Client: The target is a BD-FAE-like domain-containing protein from Bacilli: MKHSIAGSYHRIAYGEQEDQFGDLRVPEGIGPFPVAIVIHGGFWREKLKLDQMDQFSEALTAQGIATWNIEYRRVGQEGGGWPGTFLDTSQATDFLQTIKESYPIDLNRVVTIGHSAGGHLALWLAGRHRLPQTSILRKNDRPLGLKGAISLAGVCDLKLMYEVHQLRELVSGKNENPTRDLIGGSPSDFQSRYTEGSPIALLPIGIPMTLIHGSLDINVPVGITEEFEKAAKVAGDDITVHLISSSEHFKIVNPETTEWHAVLNETLKLLN

The starting minibinder is: MIEERIEFVKEEALKLVRELKSRGVSNKDMIKIAAEVLKEFRARVKRDFDVSEEELDLMFIRIAADVVFEIRK

This is the structural model for those sequences.
């Protein structure tokens, strides 16, 4: 019997490592609910945690979307980076099949939504079925199908982002390249890791994708999204791109901004 | 004024990249050469304007992105 339920919040482990957990927020109402897998950014580094997406997740949940806000092993942690960061997001995604046994979620309506480095991972999860059969990233026997993916200022081309930071390093003298740290080295040394880890290299992905990006973003240059759109269209993918003029890197995840309306509307569209 | 200087630096870096491409220079070498030119321009902006290292980094990361996109074309 289906009943209207009160909203709820649950922290659930999807694995045995400390950071292999997520926060499930179940809406008030009648289920089963569609699901948004929420993936935080922070250039894949341990400093930033899933709580930066708490307000975002709460806002989506208030709209009748169950949110699975995940943590994952990151660069700086044992097992973080390559391949653990990728493997954890896959395991967290597929763990929704276990979560469904106890919570009123609809596994036919699941999208990923990620910000920044999490936007990279949201798109990557949509494209993981394109991985070579020999890839160490192909761990799961029954990967969950996604209805769509949403990238919010996401790093959809790891090699391009590596090169931007490489040039910055050479110009400024700083020794800081988050993509190098994620992969464990340069594209020339780890060519297959870059192609397996980059959403642009996994095209055609074959599920609808929406990319939302502020044109004034200095953390992730908006051109990365423009080049992804061109490549995805050539590959025959279903892609929608919103370039928001006068917006920067962070407003798109703040529910109190006007940018939120585009995020919410596109999420609801993909979930229908 | 500083905005005009930054635009000039960007355009000069892009011109350099287009010239190197016409000569068949490898992407690796184009990045290296562009870095040396941008490093000199950065030093000149720092000398000519009262800006912090942090402000310079913000201005030059956008230029770096444009240069990389031009190289990859």
């Amino acid at each position: 019997m289906k009943h209207s339920i009160a909203g709820s919040y649950h922290r659930i482990a999807y694995g045995e490592q400390e950071d292999q957990f997520g926060d499930l927020r179940v809406p008030e109402g009648i289920g089963p609910f569609p699901v948004a897998i929420v993936i935080h950014g922070g250039f894949w580094r341990e400093k930033l945690k899933l709580d930066q997406m708490d307000q975002f997740s709460e806002a989506l949940t208030a709209q009748g979307i169950a949110t699975w806000n995940i943590e994952y092993r990151r660069v700086g942690q044992e097992g973080g980076g390559w391949p653990g960061t990728f493997l954890d997001t896959s395991q967290a995604t597929d763990f929704l099949q276990t979560i469904k046994e106890s919570y009123p979620i609809d596994l036919n309506r699941v999208v990923t939504i990620g910000h920044s480095a999490g936007g990279h991972l949201a798109l990557w999860l949509a494209g993981r079925h394109r991985l070579p059969q020999t890839s160490i990233l192909r761990k799961n026997d029954r990967p969950l199908g996604l209805k769509g993916a949403i990238s919010l200022a996401g790093v959809c081309d790891l090699k391009l982002m590596y090169e931007v930071h490489q040039l910055r390093e050479l110009v400024s003298g700083k020794n800081e390249n988050p993509t190098r740290d994620l992969i464990g080295g340069s594209p020339s040394d780890f060519q297959s890791r870059y192609t397996e880890g980059s959403p642009i290299a996994l095209l055609p992905i074959g599920i609808p994708m929406t990319l939302i990006h502020g044109s004034l973003d200095i953390n992730v240059p908006v051109g990365i999204t423009e080049e992804f759109e061109k490549a995805a269209k050539v590959a025959g993918d279903d892609i929608t791109v919103h370039l928001i003029s006068s917006s920067e890197h962070f407003k798109i995840v703040n529910p109190e901004t006007t940018e939120w309306h585009a995020v919410l509307n596109e999420t609801l569209k993909l979930l229908n | 004024m500083i905005e005009e200087r930054i635009e000039f630096v960007k355009e000069e870096a892009l011109k350099l990249v287009r010239e190197l491409k016409s000569r068949g220079v490898s992407n690796k070498d184009m990045i290296k050469i562009a870095a040396e030119v941008l490093k000199e321009f950065r030093a000149r902006v720092k000398r000519d304007f009262d800006v912090s290292e942090e402000e310079l980094d913000l201005m030059f990361i956008r230029i770096a992105a444009d240069v990389v996109f031009e190289i990859r074309k």

Consultant: Every structure and binding outcome here is a computed prediction, not a measurement.

Client: The binder's F60, in helix 3, grazes the target's V171. F60L: keep or toss, binding-wise?

Consultant: Toss; predicted binding worsens. L60 still grazes V171, while the binder's V68 loses its packing on target L167. The smaller side chain may support the helix less well.

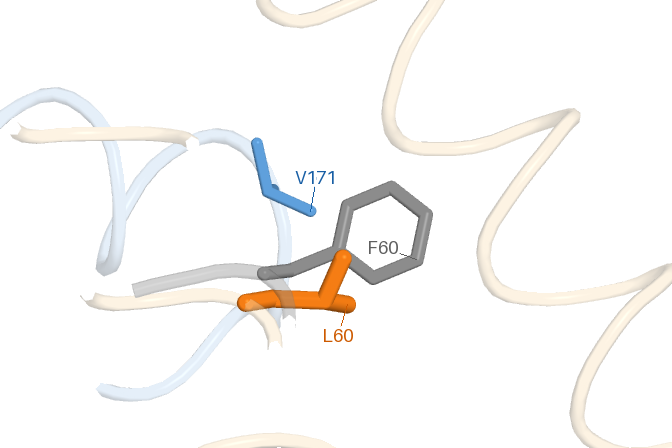
F60L beside target V171, with the old side chain gray, the new one orange and target residues blue. These views use one predicted model apiece and draw its polar contacts as dashes; only those that persist from model to model count as bonds in the text.

Client: Also in helix 3, V68 packs on the target's E163, V164 and L167, while R72 forms salt bridges with D157 and E163 and rests on L160. Is binding worse or better with V68R plus R72H?

Consultant: Far worse, by prediction, with no reliable binding pose. Arginine probably crowds valine's largely hydrophobic site, and shorter, mostly neutral histidine is a poor partner for two acids. Either could be responsible.

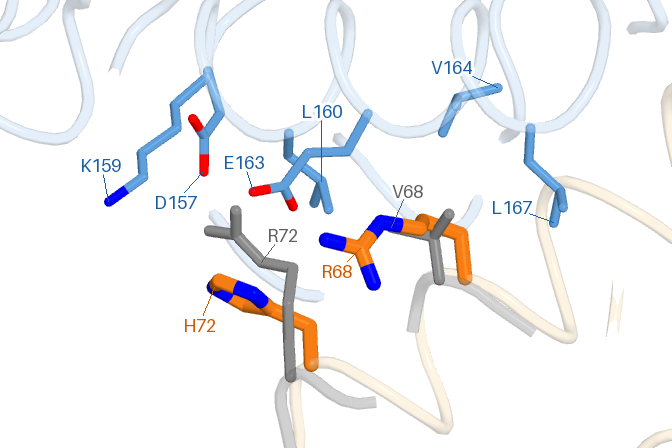
V68R and R72H with target D157, L160, E163, V164 and L167.

Client: L38 in helix 2 lies against target L167 and V171, and V67 in helix 3 against L167. Do L38Y and V67I together push affinity up or down?

Consultant: Sharply down, in the model. Y38 keeps only V171, and I67 hardly reaches L167. The binder's R62 gains a hydrogen bond to the target's S215 backbone, but A65, V68 and F69 each lose packing. The added bulk may dislodge helix 3.

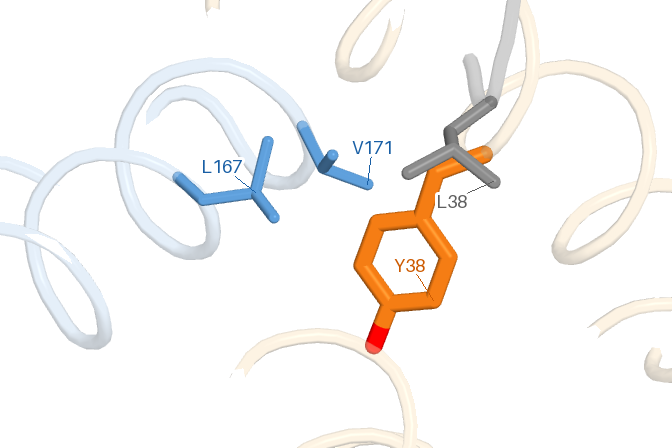
L38Y with target L167 and V171.

Client: K39 in helix 2 brushes target L170 and V171. How does the K39S variant compare with the current lead, still the starting design?

Consultant: Its predicted affinity falls short. S39 adds a hydrogen bond to the L170 backbone, so the contacts don't explain the loss. Perhaps a long or positively charged side chain helps here.

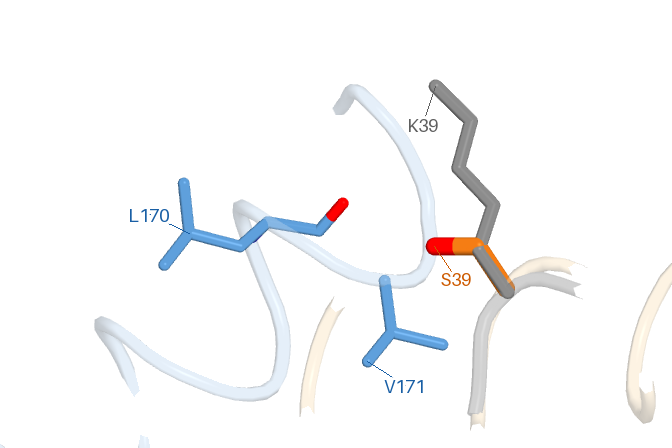
K39S with target L170 and V171.

Client: A64 in helix 3 sits against target L167. Is A64S expected to increase affinity?

Consultant: No; essentially no change is expected, so the current lead stays. Serine makes the same contact, probably because it is nearly alanine's size.

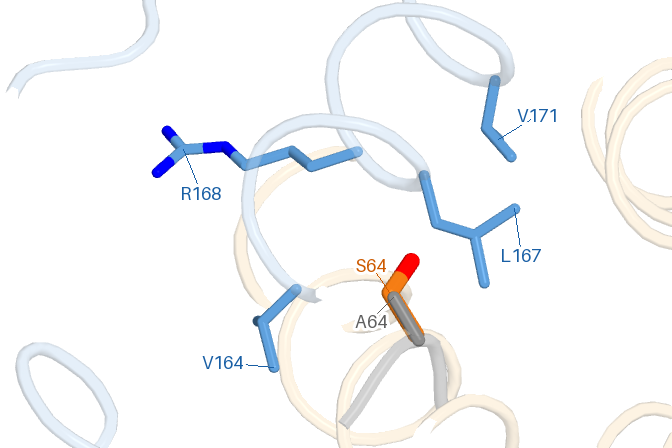
A64S with target V164, L167, R168 and V171.

Client: R42 in helix 2 skims target V171, and V67 packs on L167. Is binding preserved with R42W plus V67Y?

Consultant: No, it's predicted to be greatly reduced. W42 merely skims V171, and Y67 only grazes L167. The binder's F60 settles onto L167, R168 and V171, but I61, A65 and V68 lose packing. The two large rings may shift how the helices sit.

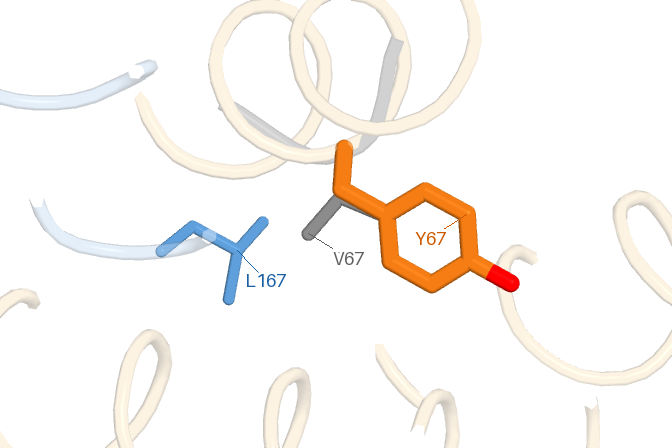
V67Y beside target L167.

Client: K39 brushes target L170 and V171, and R62 in helix 3 lightly touches the loop from S215 to I218. K39R with R62Y: keep or toss?

Consultant: Either; predicted binding is about the same, and neither mutation is carried forward. R39 hydrogen-bonds to the L170 backbone, while Y62 bonds to the L216 backbone and packs on I218. Extra contacts evidently need not improve a design.

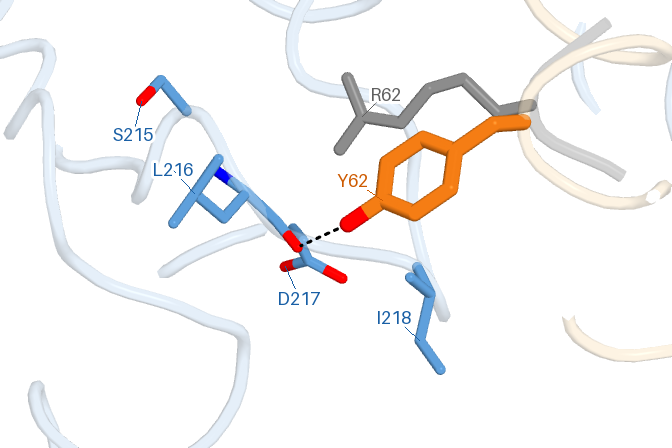
R62Y with target S215, L216, D217 and I218.

Client: L58 in helix 3 just reaches target I218, and V68 lies on E163, V164 and L167. Is binding worse or better with L58I plus V68R?

Consultant: Predicted binding is far worse, and the pose is again uncertain. Both variants with that problem contain V68R, which suggests arginine doesn't fit there, though it never appears alone.

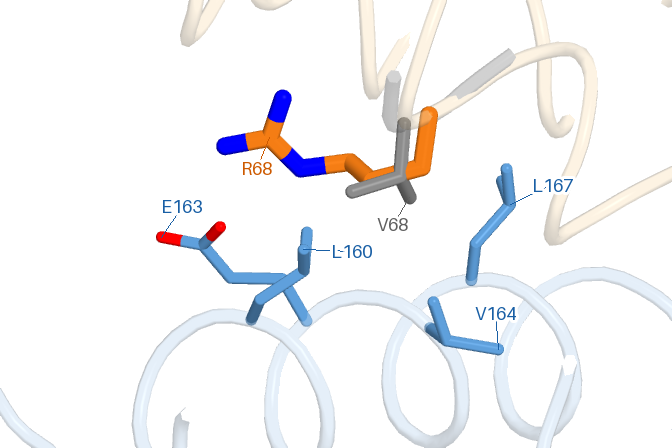
V68R with target L160, E163, V164 and L167.

Client: A35 in helix 2 packs on target L170, and L58 grazes I218. Do A35G and L58N move affinity up or down?

Consultant: Up, by prediction, making this the current lead. G35 only brushes L167, L170 and V171, while N58 packs on I218. The binder's R42 and F60 now pack on V171, and R62 on I218, although V68 loses L167. Trimming the side chains may let the helices settle closer, but neither mutation can be credited separately.

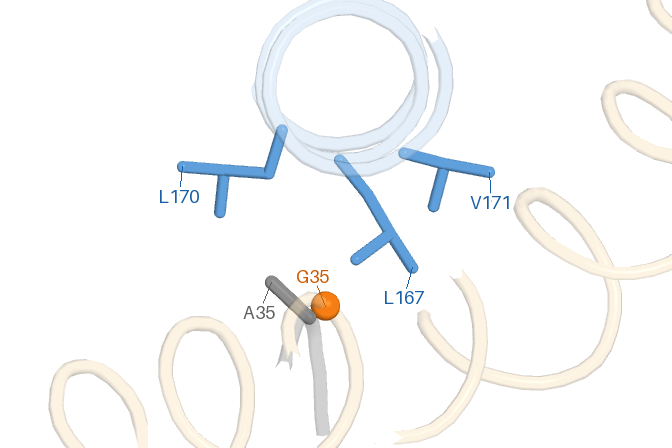
A35G with target L167, L170 and V171.

Client: L16 and S22, in helix 1, have no consistent contact with the target. How does a variant adding L16K and S22A compare with the current lead?

Consultant: It outperforms it in predicted affinity, and both mutations carry forward. Neither new residue makes steady target contact, so any benefit is probably indirect. Alanine favors helices more than serine does, and lysine suits solvent better than leucine.

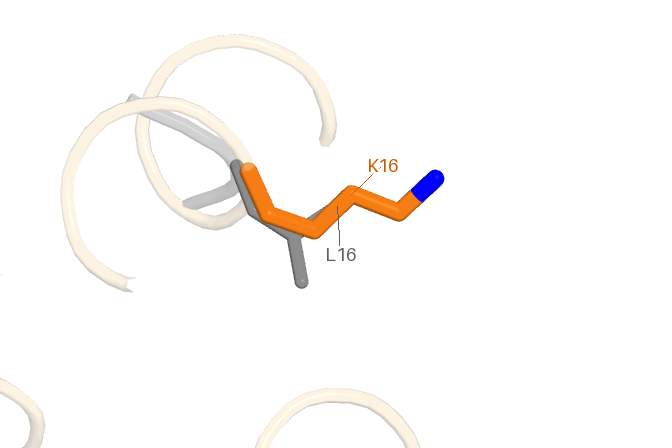
L16K, with no target residue near enough to be drawn.

Client: N58 packs on target I218, and R72 pairs with D157 and E163 while touching L160. Are N58V and R72L together expected to increase affinity?

Consultant: No; a decrease is expected. V58 keeps I218, but L72 forms no salt bridges and only grazes L160, and the binder's F69 loses I224. The missing positive charge is the likeliest cause, although N58V may contribute.

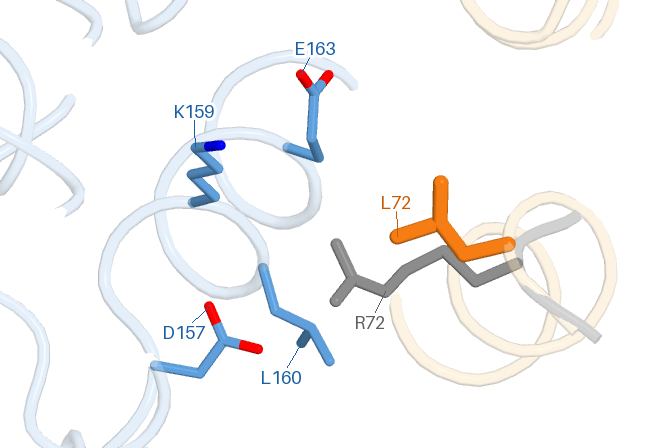
R72L with target D157, L160 and E163.

Client: A34 in helix 2 skims target L167, and V68 now packs on E163 and V164. Is binding preserved with A34D plus V68T?

Consultant: No, the model has it reduced. Both new residues keep those contacts, but target E163 loses its salt bridge with R72 and its packing with the binder's I31. Aspartate may repel E163, or threonine may be too polar for this site.

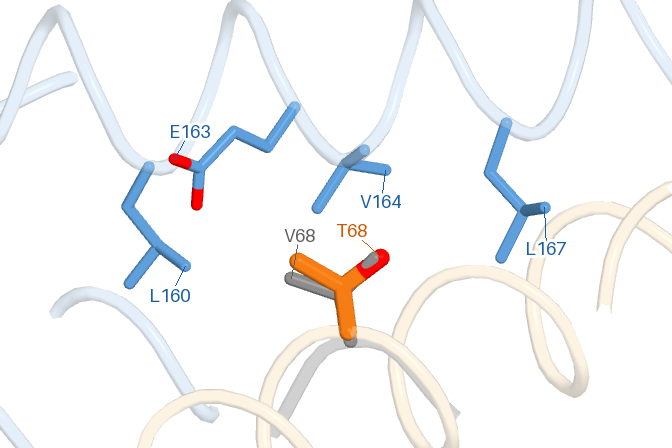
V68T with target L160, E163, V164 and L167.

Client: I61 in helix 3 lies against target R168. I61D: keep or toss?

Consultant: Keep; predicted binding improves, and this becomes the current lead. D61 still packs on R168 and adds a hydrogen bond to it through its own backbone, while the binder's A64 also gains R168. A negative charge plausibly suits the nearby arginine, though no salt bridge appears.

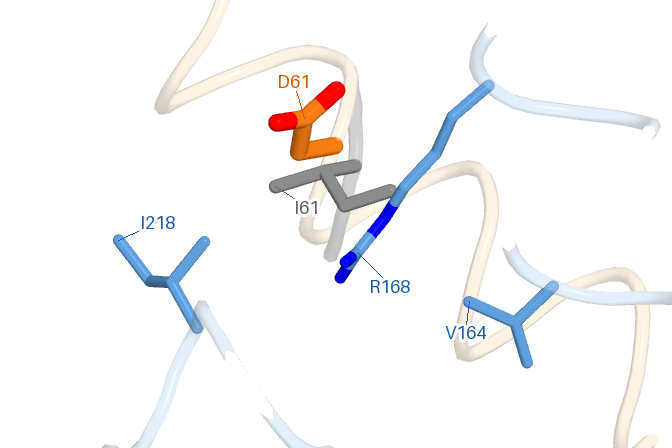
I61D with target V164, R168 and I218.

Client: A64 now touches target L167 and R168. Is binding worse or better with A64V?

Consultant: Neither; it's predicted to be about unchanged, so alanine stays. V64 adds V164 and the binder's F69 gains E227, but D61's hydrogen bond disappears. The gains and the loss may cancel.

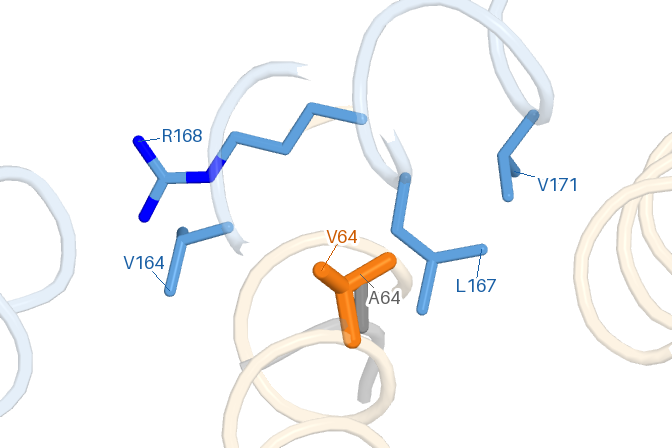
A64V with target V164, L167, R168 and V171.

Client: Which design is best overall?

Consultant: The one carrying L16K, S22A, A35G, L58N and I61D. It has a confidently modelled interface and is predicted to bind far better than the start: MIEERIEFVKEEALKKVRELKARGVSNKDMIKIAGEVLKEFRARVKRDFDVSEEELDNMFDRIAADVVFEIRK

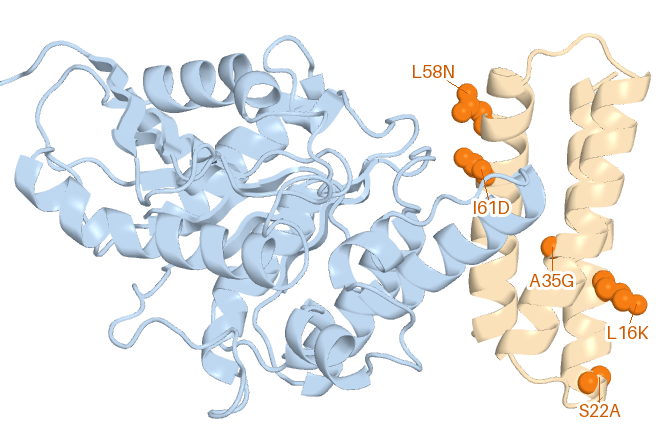
The final complex, with the target pale blue, the binder pale orange and side chains that differ from the start as orange spheres.

Client: What does this target want from a binder?

Consultant: The predictions favor hydrophobic packing along the target helix bearing V164, L167 and V171, supplied by the binder's I31, L38, F60, V67 and V68. Beside that, A65 rests on P221, and aromatic F69 covers L160, P221, G223 and I224. Position 64 accepts alanine, serine or valine.

Around this core they favor complementary charges: binder R72 against target D157 and E163, D57 against K174, and D61 near R168. Glycine at 35 with asparagine at 58 helps as a pair, as does lysine at 16 with alanine at 22, away from the interface.

They disfavor leucine at 60 and serine at 39. Judging from paired mutations only, also avoid extra bulk at 38, 42 and 67, an acid at 34, a charged or polar residue at 68, and losing the arginine at 72.